Minibinder design against a Chitinophagaceae polynucleotide kinase

Target sequence: MQKYVLLDIDGVMVPASGWKPVELHPDGFYMFNRLAQKNLGRILMETGASVILTTTHRGRYKNDEWREVFRRRFQFAVNVQTIDDVYPKVIARKSFIPQPGTVTCIDSGSKKREHSRFCDVVGWLAMYGENRYVIIDDDTSLDALPAAVKRRWVKTSPAIGLNDEAAEKALTILNEF

Starting binder, 63 residues: PSEFVKEKVDETLRRLKFIMPEYAGLESSRKLLEKIIEETIKKGEEVNIPAIVILFFEVIQSQ

Computed backbone of the complex, before any changes:
């Protein structure tokens, strides 16, 4: 049984400061907040979890490049891949007309998906939901998650990110049977 | 429903246990999945379990 961290970056590893520009690492991607980085490192070392990136930045790099981004910051190899590997191809349904305000997953053949973080997570869970996982994310679209899944969500405050309290919750979730 | 549809419904329900256990045991859920999968096949489209789960949830959410 594998363990997974479904990890956002904005509002988790890179808290929103409101007015400060985000500091860049020499590799050109964001510096992670020092406390968040320490906390994620602890979670990964203690649990052996793999990282599944849900961030809107996930298309910026290939999986190998993301592994290097994480290795440079953590000083150990992190098993990282984007959630796109499971991302379902949504079939357009002419007989099913979406109502205004309804979450809709569209065929992504030529366009970026317009749906929320919710569809990404549910699609991943359809394949991996029997494994141990935690979702670390500030995105309020996840409020719509089913109760069984929502119990595994560590909702961060975007201004604070992955602090000690959030890290303890994540460890508890990953170690529960 | 065909044997293929039955197999895909059973597989989808098995995965729903980990996402929506409150729905996974309902006969109405089985019937809805049958309809979704049959419509997918009618359109000549691949039966993709993650996509079927997302569509199932979208229907439930709209009601």
């Amino acid at each position: 049984m594998q363990k997974y961290v479904l990890l956002d970056i904005d509002g988790v590893m890179v808290p929103a400061s409101g007015w400060k520009p985000v500091e860049l690492h020499p590799d050109g991607f964001y510096m992670f907040n020092r406390l968040a980085q320490k906390n994620l490192g602890r979670i990964l070392m203690e649990t052996g979890a793999s990282v599944i990136l849900t961030t809107t930045h996930r298309g910026r790099y290939k999986n190998d490049e993301w592994r290097e981004v994480f290795r440079r910051r953590f000083q150990f190899a992190v098993n990282v891949q984007t959630i796109d590997d499971v991302y379902p191809k949504v079939i357009a349904r002419k007989s099913f007309i979406p109502q205004p305000g309804t979450v809709t997953c569209i065929d992504s053949g030529s366009k970026k998906r317009e749906h929320s973080r919710f569809c990404d997570v549910v699609g991943w869970l359809a394949m991996y939901g029997e494994n141990r996982y935690v979702i670390i994310d500030d995105d309020t679209s996840l409020d719509a998650l089913p109760a069984a899944v929502k119990r595994r969500w560590v909702k961060t405050s975007p201004a604070i990110g992955l602090n000690d309290e959030a890290a303890e919750k994540a460890l508890t979730i990953l170690n529960e049977f | 429903p065909s044997e293929f549809v039955k197999e895909k419904v059973d597989e989808t329900l098995r995965r729903l246990k980990f996402i929506m256990p409150e729905y996974a045991g309902l006969e109405s859920s089985r019937k809805l999945l049958e309809k979704i999968i049959e419509e997918t096949i009618k359109k000549g489209e691949e039966v993709n379990i993650p996509a079927i789960v997302i569509l199932f949830f979208e229907v439930i959410q709209s009601q």

The site is a largely nonpolar patch around the target helix running from Phe118 to Met127, with Cys105 on one side and Ala144 to Ala148 on the other. The binder's third helix lays Pro50, Val53, Ile54, Phe57 and Glu58 across it. Its first helix and the following loop add Arg15 and Phe18 to Pro21, which reach target residues from Leu125 to Glu130, plus Pro146 and Ala148.

All structures and outcomes here are computational predictions from a structural model, plausible but not verified by experiment. Each candidate changes binder residues in the reference, the best design so far, and is compared with it.

1. Lys43Trp/Pro50Phe ranks far worse than the starting design. Pro50 sits against the target's Pro88, Gly123, Ala126 and Met127; phenylalanine picks up Val86 but loses Gly123 and Met127, suggesting that the ring is too large to settle against the target helix. Binder residue 43, in the second helix, only grazes the target as either lysine or tryptophan.

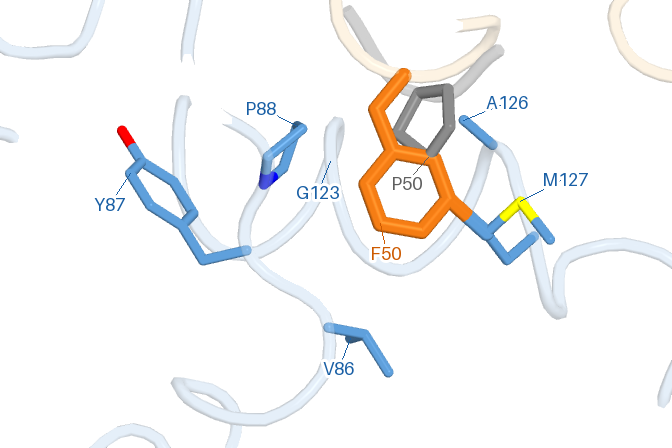
Pro50Phe near Pro88, Gly123, Ala126 and Met127, with the old side chain gray, the new one orange and target residues blue. These views use one predicted model apiece and draw its polar contacts as dashes; the text goes by what most predictions agree on, which may be fewer bonds.

2. Leu55Lys/Glu58Leu ranks better and becomes the reference. Glu58 lies against the target's Val103 and hydrogen-bonds to the Cys105 backbone, whereas leucine merely brushes Phe118. Residue 55 has no lasting contact in either form. Binder Pro50 also leaves Pro88, and Ile54 leaves Cys105, so the contacts do not explain the gain. Removing a charge from a nonpolar edge, or making an exposed position polar, may help.

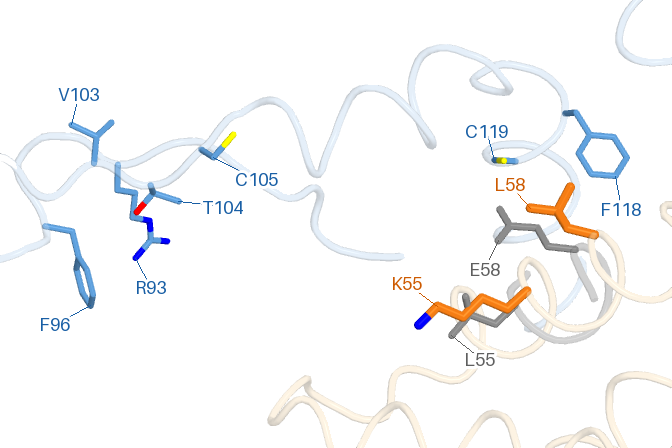
Glu58Leu and Leu55Lys with the target's Phe96, Val103, Cys105 and Phe118.

3. Ile54Phe/Gln61Met underperforms in silico by a wide margin. Ile54 rests on the target's Cys119, Val122 and Gly123. Phenylalanine trades Cys119 for Tyr87, Ile91 and Cys105, the pose shifts, and binder Pro50 comes away from Tyr87 and Gly123. The ring probably wedges the helix out of place. Met61, like the glutamine before it, touches the target only lightly.

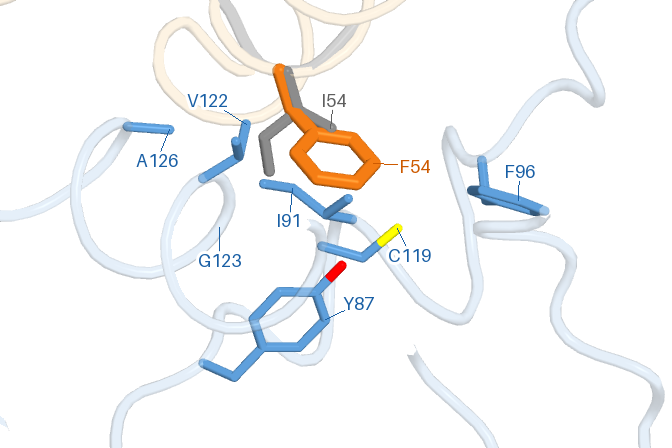
Ile54Phe near Tyr87, Ile91, Cys119 and Val122, with the old binder laid onto the new pose.

4. With Pro50Leu/Leu58Trp the ranking is far worse. The model cannot place this binder reliably, so there are no new contacts to interpret. Both changes add bulk to the third helix, one where proline fits against the target's Tyr87, Gly123, Ala126 and Met127 and one beside Phe118. Either could be responsible.

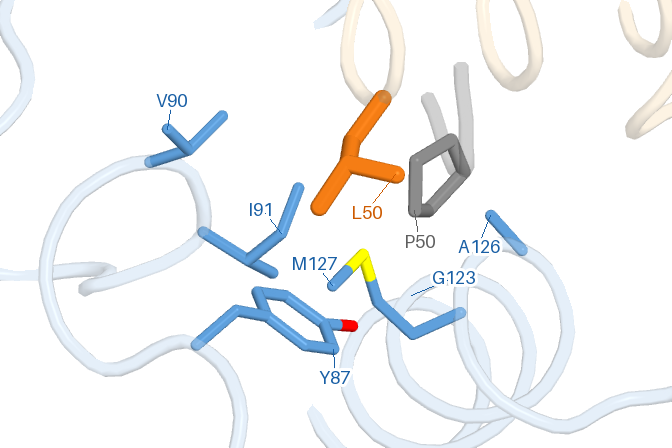
Pro50Leu with the target's Tyr87, Gly123, Ala126 and Met127.

5. Phe18Tyr/Pro50Ala ranks worse. Tyr18 keeps phenylalanine's contacts with the target's Gly129 and Glu130, but Ala50 retains only Gly123 among proline's partners. That loss is the likelier cause: a methyl group seems too small for the space that the proline ring fills.

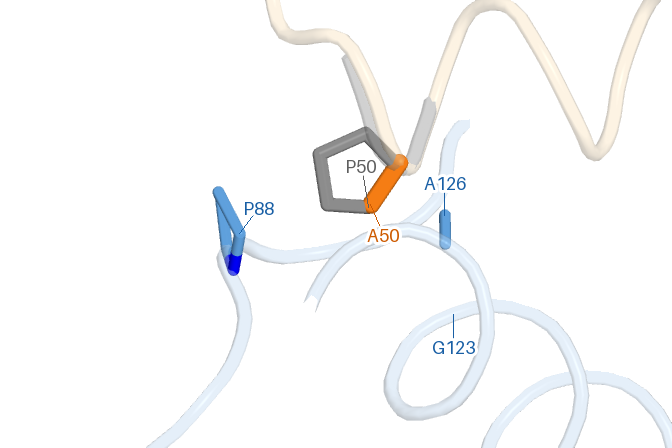
Pro50Ala beside Pro88, Gly123 and Ala126, with the old binder laid onto the new pose.

6. Arg15Leu/Phe57Tyr falls far below the reference. Arg15, in the first helix, hydrogen-bonds to the backbone of the target's Ala126 and lies against Met127. Leucine has no polar group to offer and only skims Ala126. Tyr57 keeps Phe118 and Pro146 and exchanges packing on Ala144 for a hydrogen bond to its backbone, so the damage more plausibly comes from position 15.

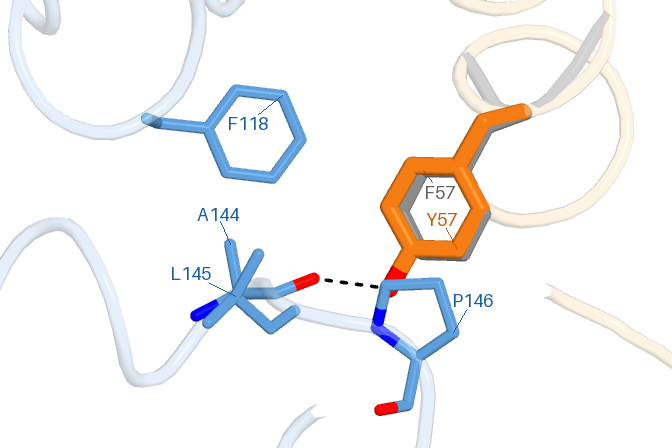
Phe57Tyr among Phe118, Ala144 and Pro146, with the old binder laid onto the new pose.

7. Arg15Ala/Ile54Thr also ranks far worse. Ala15 touches the target's Ala126, but the hydrogen bond and the Met127 contact are gone. Thr54 keeps Cys119 while losing Val122 and Gly123, and brings a hydroxyl to a nonpolar surface. Both helices lose contact, and the two effects cannot be separated.

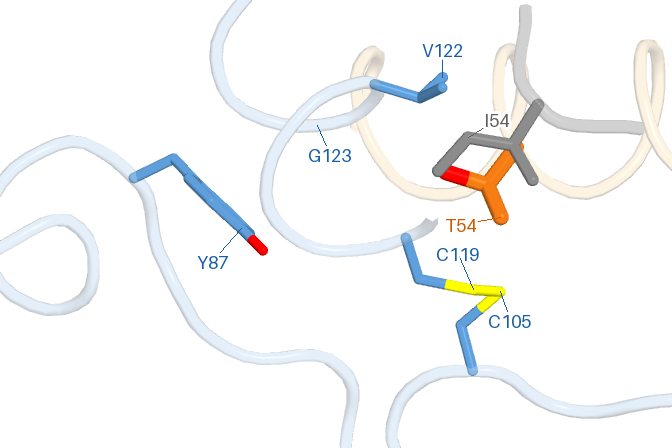
Ile54Thr with the target's Cys119, Val122 and Gly123.

8. Val53Met/Leu58Ile ranks about level with the reference, which stays. Met53 adds the target's Val122 to its Ala126 contact, and Ile58 packs against Cys105. In a shifted pose, binder Arg14 forms a salt bridge with Glu130, Arg15 bonds to the Met127 backbone, and Phe57 reaches Val122. Meanwhile, binder Ile19 loses Ala126 and Pro21 loses Ala148, so the gains and losses may cancel.

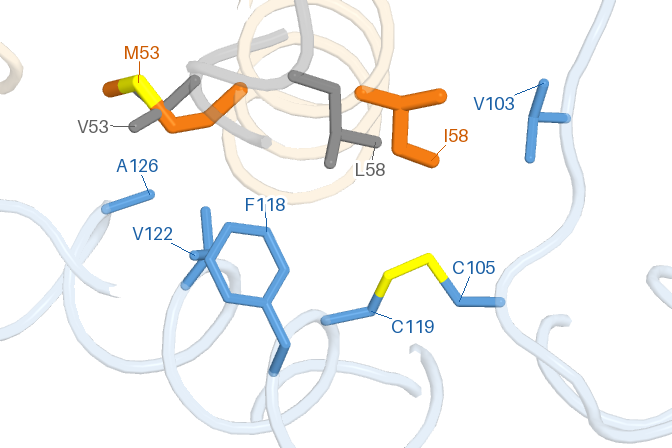
Leu58Ile and Val53Met near the target's Cys105, Phe118, Val122 and Ala126.

9. Met20Leu/Phe57Tyr leaves the ranking essentially unchanged and is not kept. Leu20 takes over methionine's loop contact with the target's Pro146, and Tyr57 again bonds to the Ala144 backbone, although the pose shifts. Tyrosine thus appears tolerated, which points further to Arg15Leu as the problem in candidate 6.

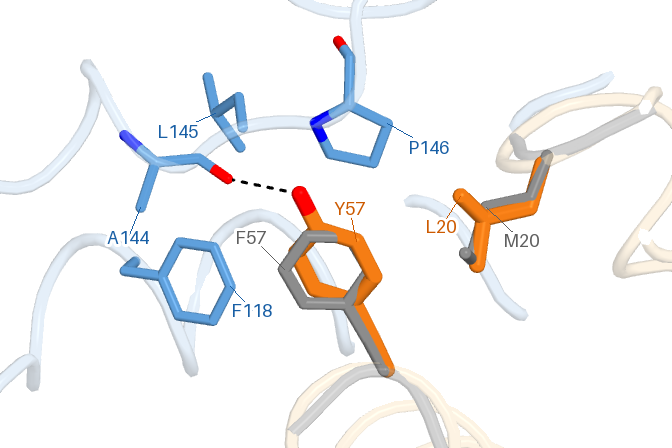
Phe57Tyr and Met20Leu around Phe118, Ala144 and Pro146, with the old binder laid onto the new pose.

10. Ile54Val/Phe57Ile outperforms the reference in silico and replaces it. Val54 holds the target's Cys119 and Val122, swapping Gly123 for Cys105. Ile57 keeps Pro146 but gives up Phe118 and Ala144. Elsewhere, binder Ile19 reaches Pro146 and Gln61 hydrogen-bonds to the Ala144 backbone. The smaller side chains may let these neighbors approach more closely, though neither change can be credited alone.

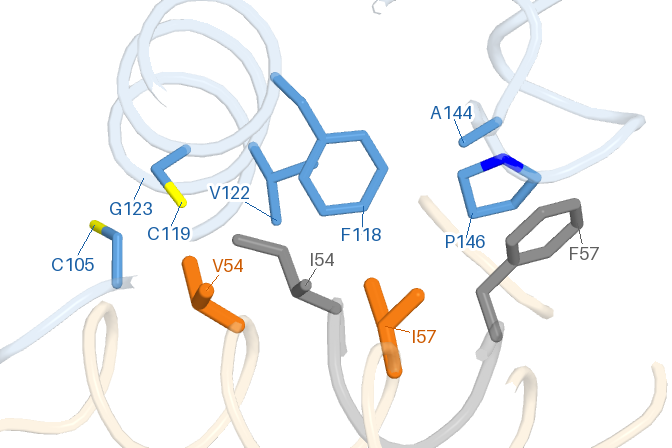
Ile54Val and Phe57Ile with the target's Cys105, Phe118, Cys119, Val122 and Pro146.

11. Arg15Met/Leu58Phe ranks far worse. Methionine preserves arginine's packing on the target's Ala126 and Met127 but not its hydrogen bond. In the reference, Leu58 packs against Phe118, whereas phenylalanine finds no stable partner. The pose moves and binder Val54 loses Cys119. Both the missing bond and a poorly fitting ring could contribute.

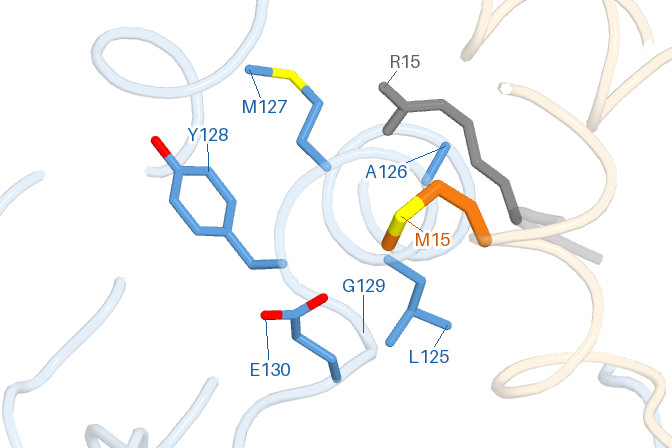
Arg15Met beside the target's Ala126, Met127 and Glu130.

12. Phe18Tyr/Pro50Ile underperforms heavily in silico. Both new residues keep their predecessors' partners: the target's Gly129 and Glu130 for Tyr18, and Gly123, Ala126 and Met127 for Ile50. However, binder Arg15 loses Met127 and Val54 loses Cys119. Isoleucine may disturb the seating of its neighbors, and proline's rigidity early in the helix may matter as well as its size.

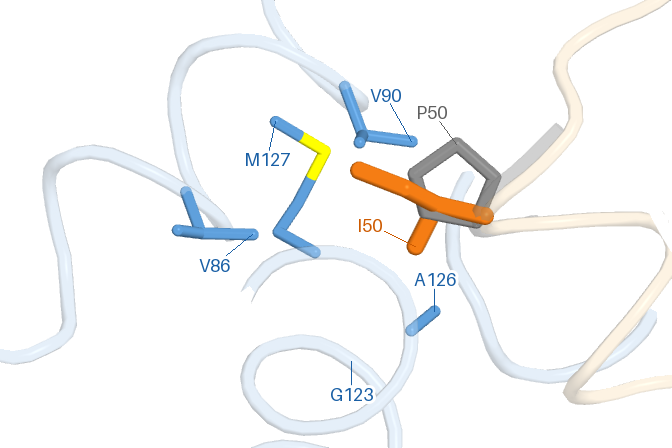
Pro50Ile with the target's Val86, Gly123, Ala126 and Met127.

13. Ala51Leu/Val54Glu ranks worse. Residue 51 makes no consistent contact before or after. Glu54 keeps the target's Cys119 but loses Cys105 and Val122. A carboxylate facing these nonpolar side chains, with no charged partner, is the probable cost.

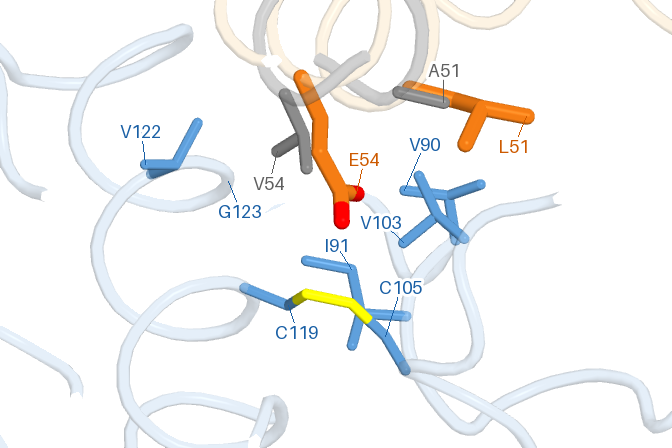
Val54Glu and Ala51Leu near the target's Val90, Cys105, Cys119 and Val122.

14. Glu45Asn/Ala51Phe ranks neither better nor worse, and the reference stands. Binder loop residue 45 exchanges a glancing contact with the target's Thr102 for one with Arg93, and Phe51 just reaches Tyr87. Both positions seem too peripheral for these changes to matter.

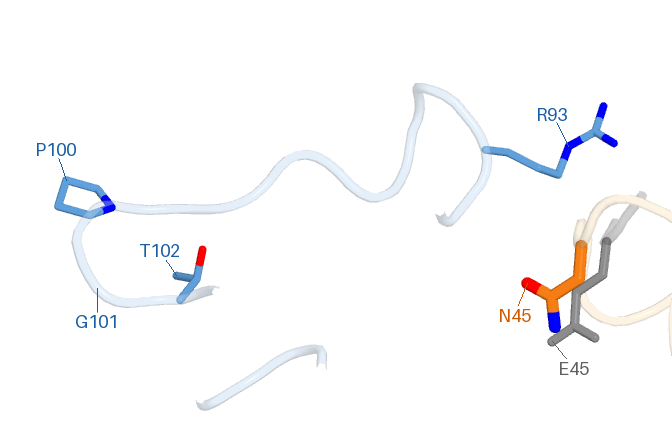
Glu45Asn with the target's Arg93 and Thr102.

15. For Arg15Phe/Glu45Met the ranking is far worse. Phe15 still covers the target's Ala126 and Met127 but lacks the backbone hydrogen bond, while Met45 loses only a faint touch on Thr102. Since position 45 accepted a change in candidate 14, the likely reading is that packing cannot replace arginine's polar contact.

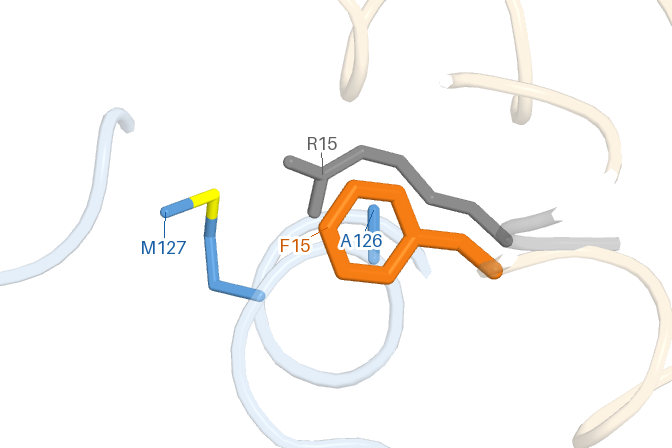
Arg15Phe against the target's Ala126 and Met127.

16. Gly44Asn/Gln61Pro ranks far below the reference. Binder loop residue 44 stays clear of the target in both forms. Pro61 loses glutamine's hydrogen bond to the target's Ala144, and the pose shifts. Proline late in a helix tends to break it, and replacing a loop glycine can strain a turn, so the cost may lie in the binder's own fold.

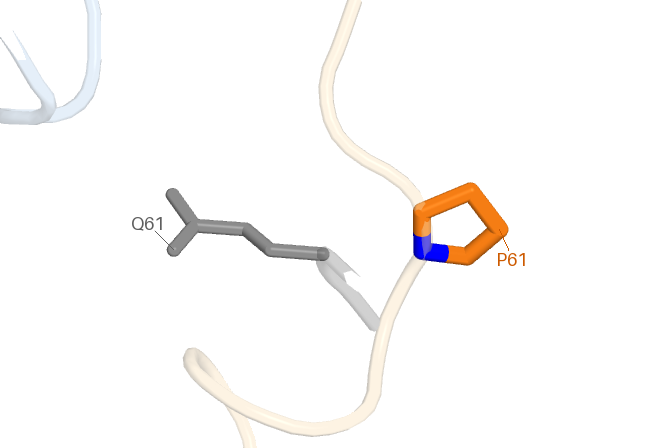
Gln61Pro, with the old binder laid onto the new pose and no target residue close enough to draw.

17. Arg15Gln/Lys55Phe underperforms in silico. Gln15 touches the target's Ala126 but loses Met127 and, despite being polar, does not keep the hydrogen bond. It may lack arginine's reach. Phe55 finds the target's Phe96 in a shifted pose, but the pair still comes out behind.

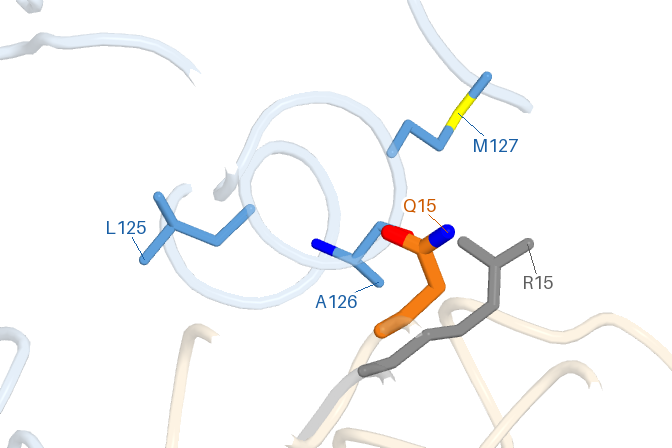
Arg15Gln near the target's Leu125, Ala126 and Met127.

18. Ala51Phe/Gln61Ile ranks on a par with the reference and is not carried forward. Phe51 packs against the target's Val90 and Lys94, and Ile61 trades the Ala144 hydrogen bond for contact with Phe118. That bond appears replaceable, which suggests that its loss alone does not explain candidate 16.

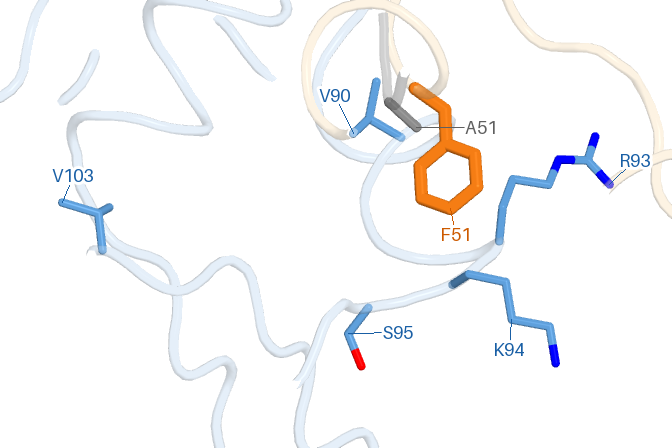
Ala51Phe with the target's Val90, Arg93 and Lys94.

19. Ile41Glu/Val54Ile ranks better and becomes the reference. Residue 41, in the binder's second helix, has no regular target contact either way. Ile54 keeps the target's Cys119 and Val122 and drops Cys105, so the contacts offer no clear explanation. Isoleucine may fill the space better now that residue 57 is smaller, or glutamate may suit the binder's surface.

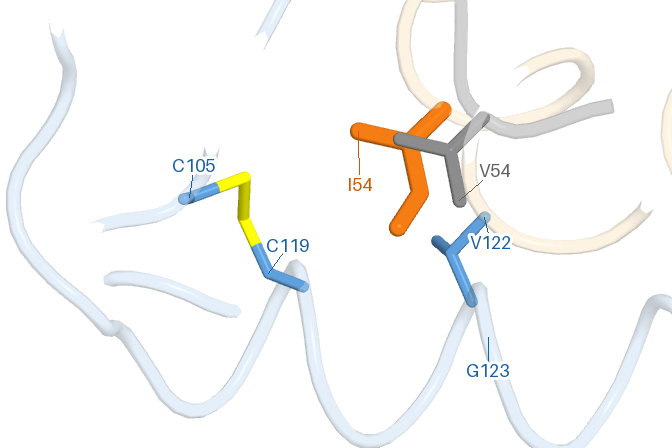
Val54Ile with the target's Cys105, Cys119, Val122 and Gly123.

Candidate 19 is the best design overall and ranks far better than the start, with a confidently predicted interface. It carries Ile41Glu/Leu55Lys/Phe57Ile/Glu58Leu, position 54 having returned to isoleucine.

Final sequence: PSEFVKEKVDETLRRLKFIMPEYAGLESSRKLLEKIIEETEKKGEEVNIPAIVIKFILVIQSQ

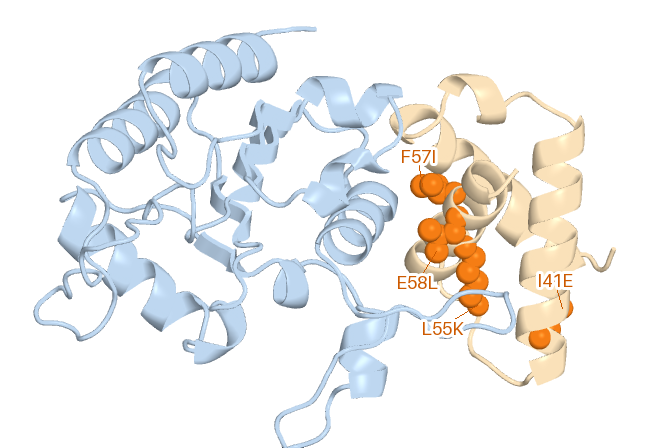
The final complex, with the target pale blue, the binder pale orange and side chains that differ from the start as orange spheres.

The predictions favor a binder that lays compact nonpolar side chains along the target helix from Phe118 to Met127 and hydrogen-bonds to the Ala126 backbone. Binder Arg15 supplies that bond, and Pro50 fits against Gly123, Ala126 and Met127. Every candidate replacing either ranks worse, although each also carries a second change. Position 54 favors isoleucine or valine against the target's Cys119 and Val122. The best design pairs this with Ile57 on Val122 and Pro146, and Leu58 on Phe118.

Around this core, binder Phe18 covers the target's Gly129 and Glu130, Val53 meets Ala126, and Ile19, Met20 and Pro21 cover the stretch from Pro146 to Val149. Gln61 bonds to the Ala144 backbone, though isoleucine appears acceptable there, and positions 20, 45, 51 and 53 also show some tolerance. The predictions argue against aromatic rings at binder positions 50, 54 and 58, polar or charged groups at 54, and proline at 61, though none of these is tried alone. Extra contacts at the rim bring no evident benefit and are a poor trade for Arg15 or the close fit of the third helix.